A minibinder for a Rathayibacter DDE Tnp4 domain-containing protein

The target is a DDE Tnp4 domain-containing protein from Rathayibacter, possibly a single domain of it. Its binding site is a largely hydrophobic helical surface bordered by loops that carry both nonpolar and charged side chains.

Target sequence: MVEAMLNVVVDDEQPDVDAALRGTTPSIDGTLLPCWSWADAPELYSGKRKTTGHNCQVLADLSGRLIHISDPIAGKHHDAHAFRETGLADTLNLSNTLADKGYQGTGIVTPIKKQPGQKHVLDHAKQHNRFVNTHRYVIERTLAHIKTWRIFHTDYRRPLHTFHDAFNAVRGLIFFIQKETDFA

Starting minibinder, 72 residues: SRALIEEFLREFGKAKSLEEEIAAAARFLRSQGYSPKETRIKARYIRRLLEKGGFTEDTLEIILEQFEKPPQ

Co-folded model of the target and the binder:
């Protein structure tokens, strides 16, 4: 109660996502911010990643420039579910956003799966899949850069109630540095 | 290293002004091997955090940890 009011959010360097998306074709992917396993926080365990942590949904443009990092979501959720929790569906033009197969069913543009009984995907699906995969691979560079920050790859060992302040500060720092580098 | 962060925190705790706090931050960043230009950018972010206030000691330590470079 009073403690929640004393935890000042320090992250206002991240641009408004609507403004940052203008004129872009974004890609989206998830990353896990690992933490120590806590008995009273089982929702943080990720079966996909086989470790505990928080999922963040990351947006990048076609050049690999970072657009947005979502708020953290409990690590048990797979990427499509975590995406829905972000509320980004109300902001993104889903038919103009690229992602891997893990986002199928969201309305985001993903690779087309082979239908049951087919030996091969159709030629237009091959061309589509080539486009999607060629252009969305740049987000892997964006994620690799983000993961050089310790909070994104080193187990968070501090009390969990401190995590959101720490996350907000580091997210703000990432965007502050990007903005200052543009200016230079 | 942790020793350099603790030294920064001691200097920070003795500072009597925002300018002294920023100077302590700049010394820490230079101790990590950042160039003068890199130091100025990062110190400006620390200045913005300090101007807003209300963050915890844990938040400041986590930010300093993000700036630590691996040992040579």
């Amino acid at each position: 109660m009073v403690e929640a009011m004393l935890n000042v959010v320090v992250d206002d360097e991240q641009p408004d996502v609507d403004a940052a998306l203008r004129g872009t074709t974004p890609s989206i992917d998830g990353t896990l911010l690992p933490c120590w396993s806590w008995a009273d926080a089982p929702e943080l365990y990720s079966g996909k990643r086989k470790t505990t942590g928080h999922n963040c949904q990351v947006l990048a443009d076609l050049s690999g420039r970072l657009i947005h990092i979502s708020d953290p979501i409990a690590g048990k959720h797979h990427d499509a579910h975590a995406f829905r929790e972000t509320g980004l569906a109300d902001t993104l033009n889903l038919s103009n956003t690229l992602a891997d197969k893990g986002y199928q069913g969201t309305g985001i543009v993903t690779p087309i799966k082979k239908q049951p009984g087919q030996k091969h995907v159709l030629d237009h699906a091959k061309q589509h899949n080539r486009f999607v995969n060629t252009h969305r691979y740049v987000i892997e560079r964006t994620l690799a850069h983000i993961k050089t920050w310790r909070i994104f790859h080193t187990d968070y060992r501090r009390p969990l109630h401190t995590f959101h302040d720490a996350f907000n500060a580091v997210r703000g720092l990432i965007f502050f540095i990007q903005k200052e580098t543009d200016f230079a | 290293s942790r020793a350099l962060i603790e030294e920064f925190l001691r200097e920070f705790g003795k500072a009597k002004s925002l300018e002294e706090e920023i100077a302590a931050a700049a010394r820490f960043l230079r101790s990590q091997g950042y160039s003068p230009k890199e130091t100025r950018i990062k110190a400006r972010y620390i200045r913005r955090l300090l101007e807003k206030g209300g963050f915890t000691e844990d938040t400041l330590e986590i930010i300093l940890e993000q700036f630590e470079k691996p040992p040579q």

The binder's third helix lies against target Ala169, Gly172, Leu173 and Phe176, with salt bridges to Asp12, Glu13 and Glu180. Its fourth helix covers target Ala166 and Val170 and presents acidic side chains to Arg150 and Arg158. All structures and changes in binding described here are computed, not measured.

1. The starting design is the current lead, and the first candidate is I41K/Y45F. Binder Ile41 rests on target Phe176, Ile177 and Glu180. Binder Tyr45 lies across target Ala169, Gly172, Leu173 and Phe176, hydrogen-bonding to the backbone of Ala169 and Leu173. The pair is predicted to be strongly deleterious, and no reliable binding mode emerges. Losing the tyrosine hydroxyl or placing a charge on a nonpolar patch could each be responsible.

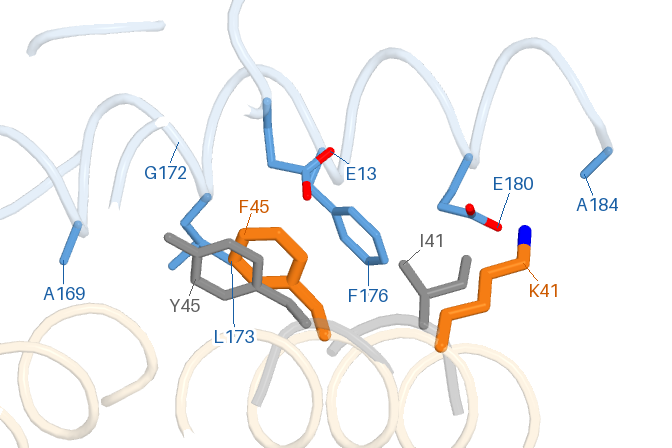
I41K/Y45F overlaid on the earlier pose, with old side chains gray, new ones orange and target residues, including Leu173, Phe176 and Glu180, blue. Throughout, dashed lines are the polar contacts of just the one model drawn; some don't hold up in repeat predictions, and the text doesn't count them.

2. In G54S/E57K, binder loop residue Gly54 only grazes target Leu6 and Val8, and Glu57 has no lasting partner. The predicted effect is neutral, so the current lead stays. Ser54 brushes target Val8 and Val10 while Lys57 remains unengaged, which probably explains the indifference.

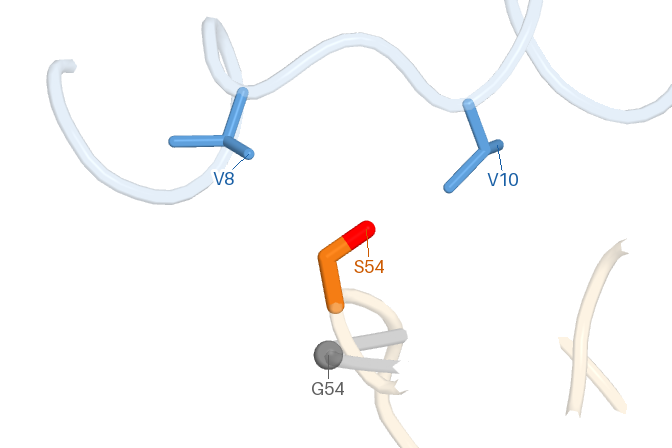
G54S beside target Val8 and Val10.

3. Y45V/E68S replaces the binder's ring over target Gly172 and Leu173, along with the glutamate paired with target Arg150. This candidate is predicted to be strongly deleterious. It cannot be placed with confidence; valine presumably lacks the reach and hydrogen bonding of tyrosine, and the missing salt bridge may add to the cost.

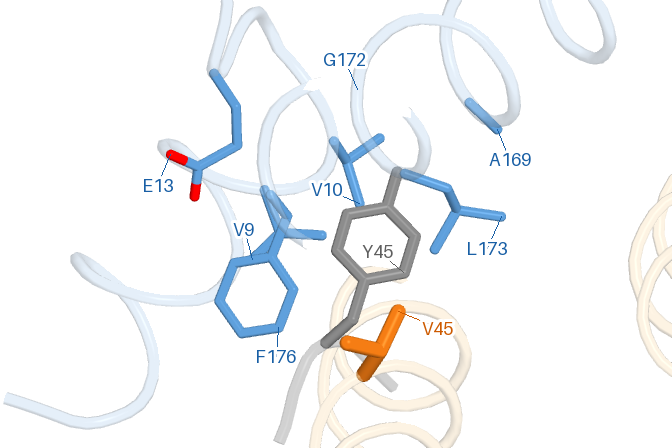
Y45V with target Ala169, Gly172, Leu173 and Phe176.

4. Y45W/R48I alters binder residues that both touch target Phe176, with Arg48 also forming a salt bridge to target Glu13. The substitutions are predicted to be deleterious. The new contacts are uncertain, but an indole may be unable to copy the tyrosine's backbone bonding, and isoleucine cannot form an ion pair.

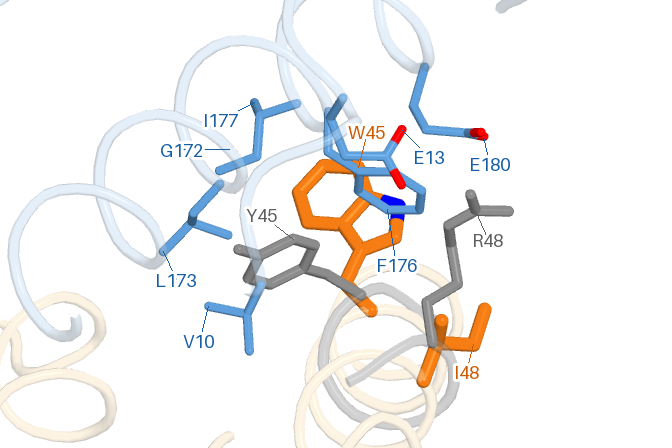
Y45W/R48I overlaid on the earlier pose, near target Glu13, Leu173 and Phe176.

5. Candidate L49E/F55D changes binder Leu49, in light contact with target Val10, and Phe55, which has no steady target contact. A strongly deleterious effect is predicted, with no well-defined pose. Such sparse original contacts do not explain it. The acids might disturb the binder's own packing or be repelled by the target loop spanning Asp11 to Glu13.

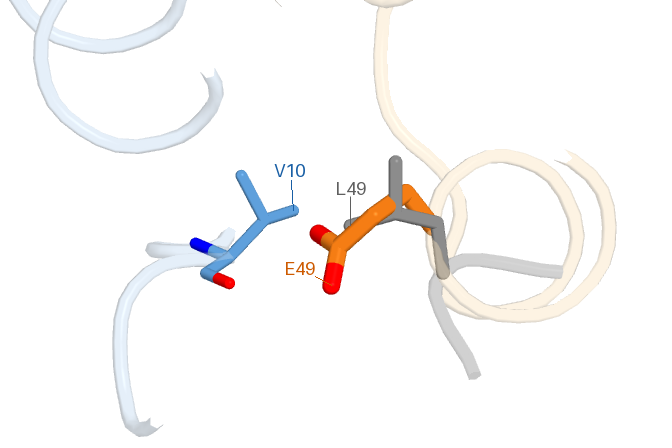
L49E overlaid on the earlier pose, beside target Val10.

6. Y45S/L49W shrinks the binder tyrosine bonded to the target helix and enlarges the leucine near target Val10. The combination is predicted to be deleterious. The binder shifts: Trp49 covers target Val10, Ala169, Gly172 and Leu173, while Ser45 merely skims Leu173, Phe176 and Ile177. Binder Arg48 and Lys52 gain salt bridges to target Glu180 and Glu13, respectively, but binder Arg44 leaves Phe176. Tryptophan seems to occupy much of the tyrosine's place without supplying its hydrogen bonds.

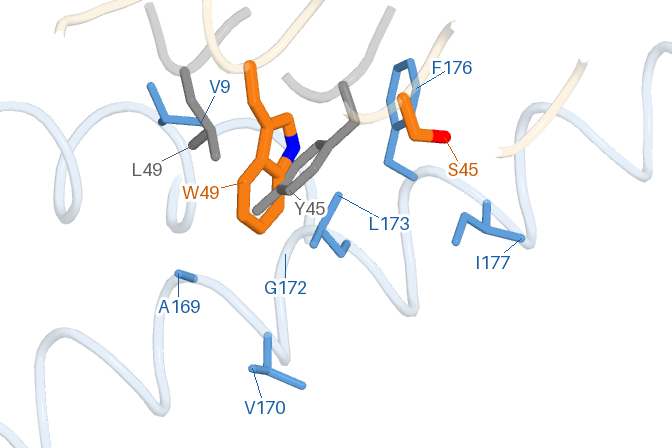
Y45S/L49W with target Ala169, Gly172, Leu173 and Phe176.

7. In Y45W/D58R, the substitutions fall on the binder's ring over target Leu173 and an aspartate paired with target Arg158. They are predicted to be deleterious, leaving the binding mode unresolved. Repulsion between arginines plausibly compounds the loss of the tyrosine, although the effects cannot be separated.

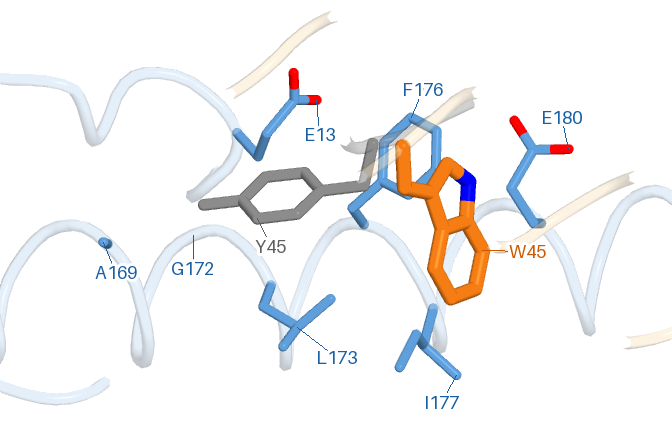
Y45W overlaid on the earlier pose, near target Gly172, Leu173 and Phe176.

8. G54N/I63L changes the binder glycine at the edge of target Val8 and the isoleucine resting on target Ala169. This candidate is predicted to be strongly beneficial and becomes the current lead. Asn54 lies against Val8 and hydrogen-bonds to its backbone, while Leu63 keeps the Ala169 contact. Binder Arg48 loses its packing against target Glu13, and binder Gln66 its bond to the target Arg150 backbone. The amide may secure the target loop in a way serine did not, and leucine may also fit better.

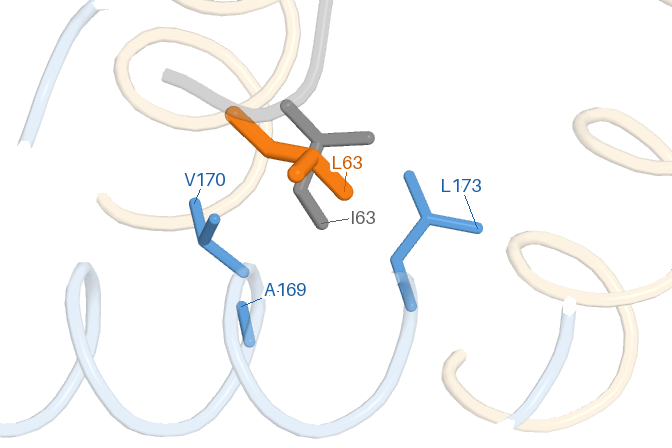
I63L with target Ala169, Val170 and Leu173.

9. A3E/N54G alters binder Ala3, which makes no regular target contact, and removes the asparagine bonded to target Val8. The result is predicted to be deleterious. Neither Glu3 nor Gly54 engages the target, and binder Phe55 loses a contact it has with target Val9 in the current lead, although Gln66 regains its backbone bond. Because Leu63 remains, this suggests that Asn54 contributes, but a cost from Glu3 is not excluded.

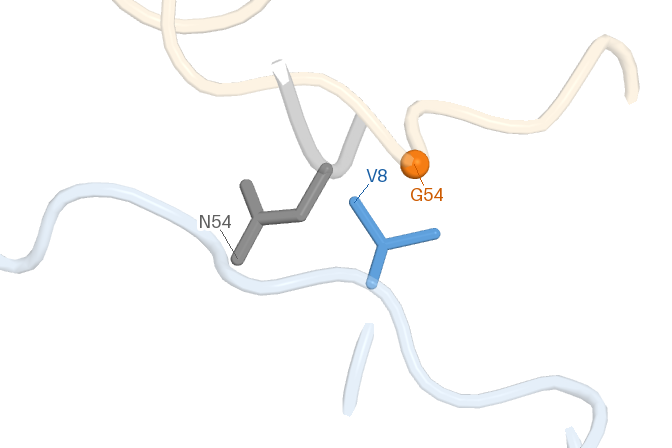
N54G beside target Val8.

10. Candidate E61R/F67Y replaces binder Glu61, paired with target Arg158, and binder Phe67, seated against target Trp149 and Leu173. It is predicted to be strongly deleterious. No dependable pose results. Charge reversal likely brings repulsion, and the added hydroxyl may be costly to bury among nonpolar groups.

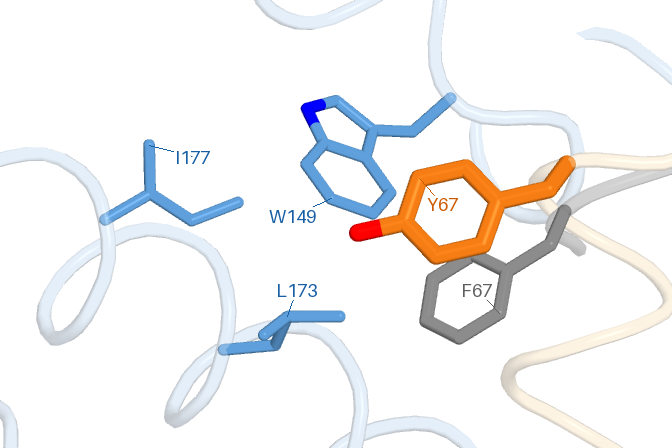
F67Y with target Trp149, Leu173 and Ile177.

11. Y45L/E65G exchanges the binder tyrosine, which now also touches target Glu13, and binder Glu65, which pairs with target Arg158 and bonds through its own backbone to Arg150. Together they are predicted to be strongly deleterious, and the binder's placement becomes uncertain. Leucine offers neither ring nor hydroxyl, while glycine removes a charge and may loosen the fourth helix.

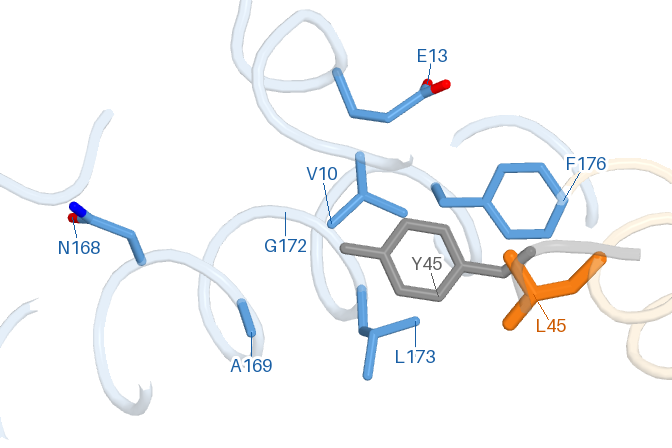
Y45L with target Glu13, Ala169, Leu173 and Phe176.

12. I41Q/E65V changes the binder isoleucine on target Phe176, Ile177 and Glu180, and the glutamate linked to target Arg150 and Arg158. The predicted effect is strongly deleterious. With no trustworthy pose, the likely reading is a double mismatch: a polar amide meets a hydrophobic patch, and a nonpolar group faces arginines.

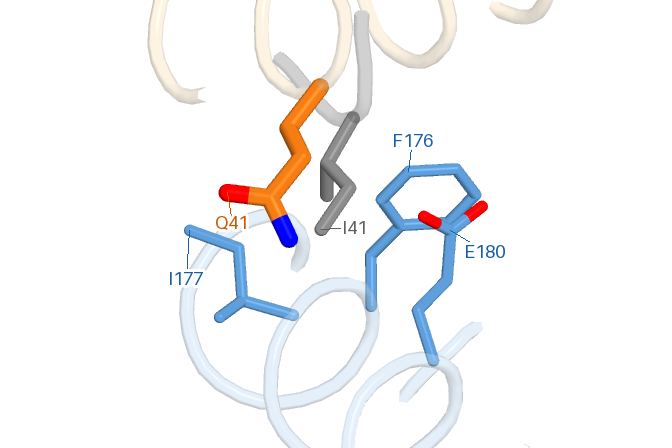
I41Q with target Phe176, Ile177 and Glu180.

13. In K42Y/T59V, the outgoing binder residues are Lys42, against target Leu173, and Thr59, against target Asp165. The candidate is predicted to be beneficial and takes over as the current lead. Tyr42 meets target Ile177, and Val59 touches target Val9 as well as Asp165. Binder Gln66 gains contact with target Trp149 and a bond to the Arg150 backbone, while binder Phe55 leaves Val9. Better nonpolar coverage from either substitution could account for the gain.

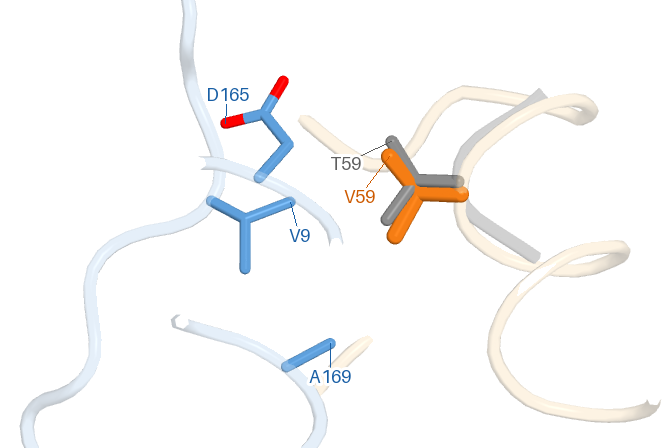
T59V with target Val9, Asp165 and Ala169.

14. A26E/I62V modifies binder Ala26, on the second helix without a target partner, and Ile62, which touches target Arg158 and Ala166. Predicted to be beneficial, both substitutions pass into the current lead. Glu26 stays unengaged and Val62 keeps the same neighbors, so direct contacts do not explain the gain. The smaller side chain may let the helices settle, since binder Leu49 now reaches target Val9 and binder Leu63 reaches target Val170.

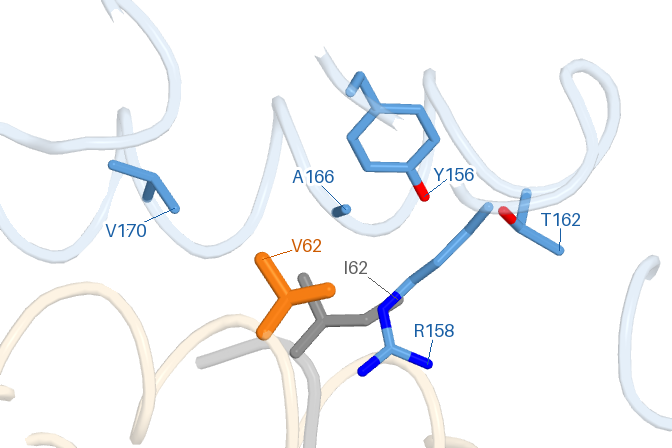
I62V with target Tyr156, Arg158 and Ala166.

15. Y45S/K52Y replaces binder Tyr45, now hydrogen-bonded to target Asp11 as well as the helix backbone, and binder Lys52, which skims target Val10, Asp11 and Asp12. The pair is predicted to be deleterious. In a displaced pose, Ser45 touches target Phe176 and Ile177 and bonds to the latter's backbone. Binder Tyr52 and Leu49 move onto Phe176 as binder Ile41 and Arg44 leave it. As in candidate 6, the movement suggests that Tyr45 sets the binder's position.

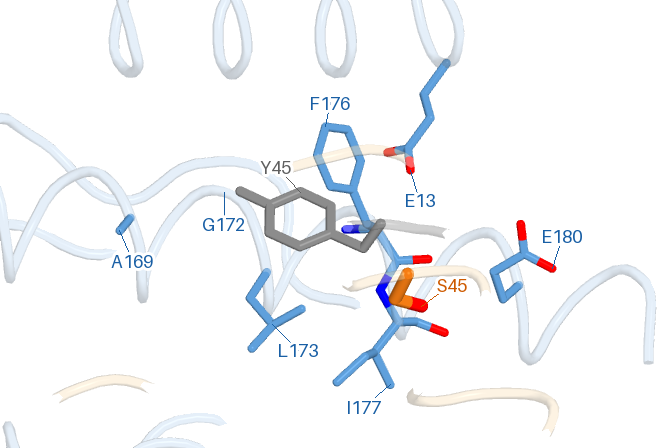
Y45S with target Leu173, Phe176 and Ile177.

16. L49I/V59F changes binder Leu49, on target Val9, and Val59, which in the current lead rests on target Asp165. A deleterious effect is predicted. Ile49 scarcely reaches Val9, while Phe59 contacts target Val8 and Ala169. Binder Leu63 loses target Ala169 and Val170, and binder Asp58 its salt bridge to Arg158. The ring may crowd out its neighbors, though the lighter contact at position 49 could also matter.

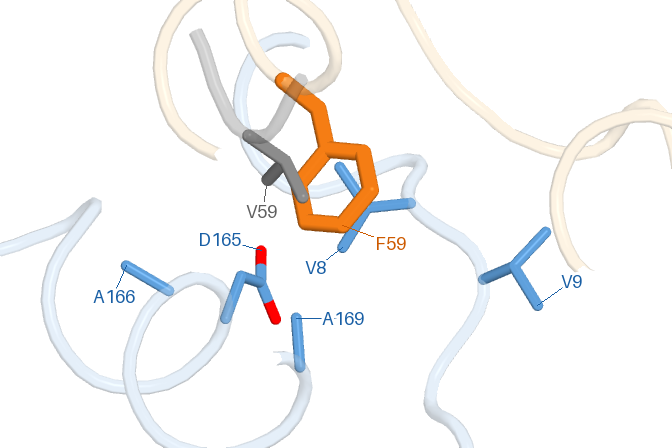
V59F with target Val8, Asp165 and Ala169.

The best design overall is candidate 14, carrying A26E/K42Y/G54N/T59V/I62V/I63L. Relative to the start, this set is predicted to be strongly beneficial, and its interface is modelled with confidence.

Final sequence: SRALIEEFLREFGKAKSLEEEIAAAERFLRSQGYSPKETRIYARYIRRLLEKGNFTEDVLEVLLEQFEKPPQ

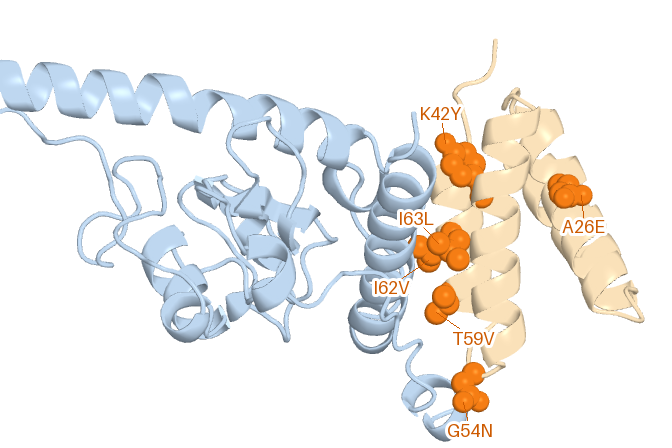
The final complex, with the target pale blue, the binder pale orange and side chains that differ from the start as orange spheres.

The predictions favor a tyrosine at binder position 45, lying over target Gly172, Leu173 and Phe176 and hydrogen-bonding to the helix backbone. Every candidate lacking it fares worse, although each also carries another substitution. Around it, the favored design has Ile41 and Tyr42 on the target's Phe176 and Ile177 patch, Leu49 on target Val9, and Arg44 and Arg48 paired with target Glu180 and Glu13.

On the fourth helix, the models favor acids at binder positions 58, 61 and 65 around target Arg158, and modest aliphatic side chains at 59, 62 and 63. Binder Gln66 bonds to the backbone of target Arg150 and Ile151, and binder Phe67 covers target Trp149 and Leu173. Asparagine appears preferable to glycine at binder position 54, though its bond to target Val8 is not among the final model's main contacts. The predictions argue against positive charges facing target Arg158, polar replacements at the binder's hydrophobic positions and a bulky ring at 59, with the caution that each inference rests on paired substitutions.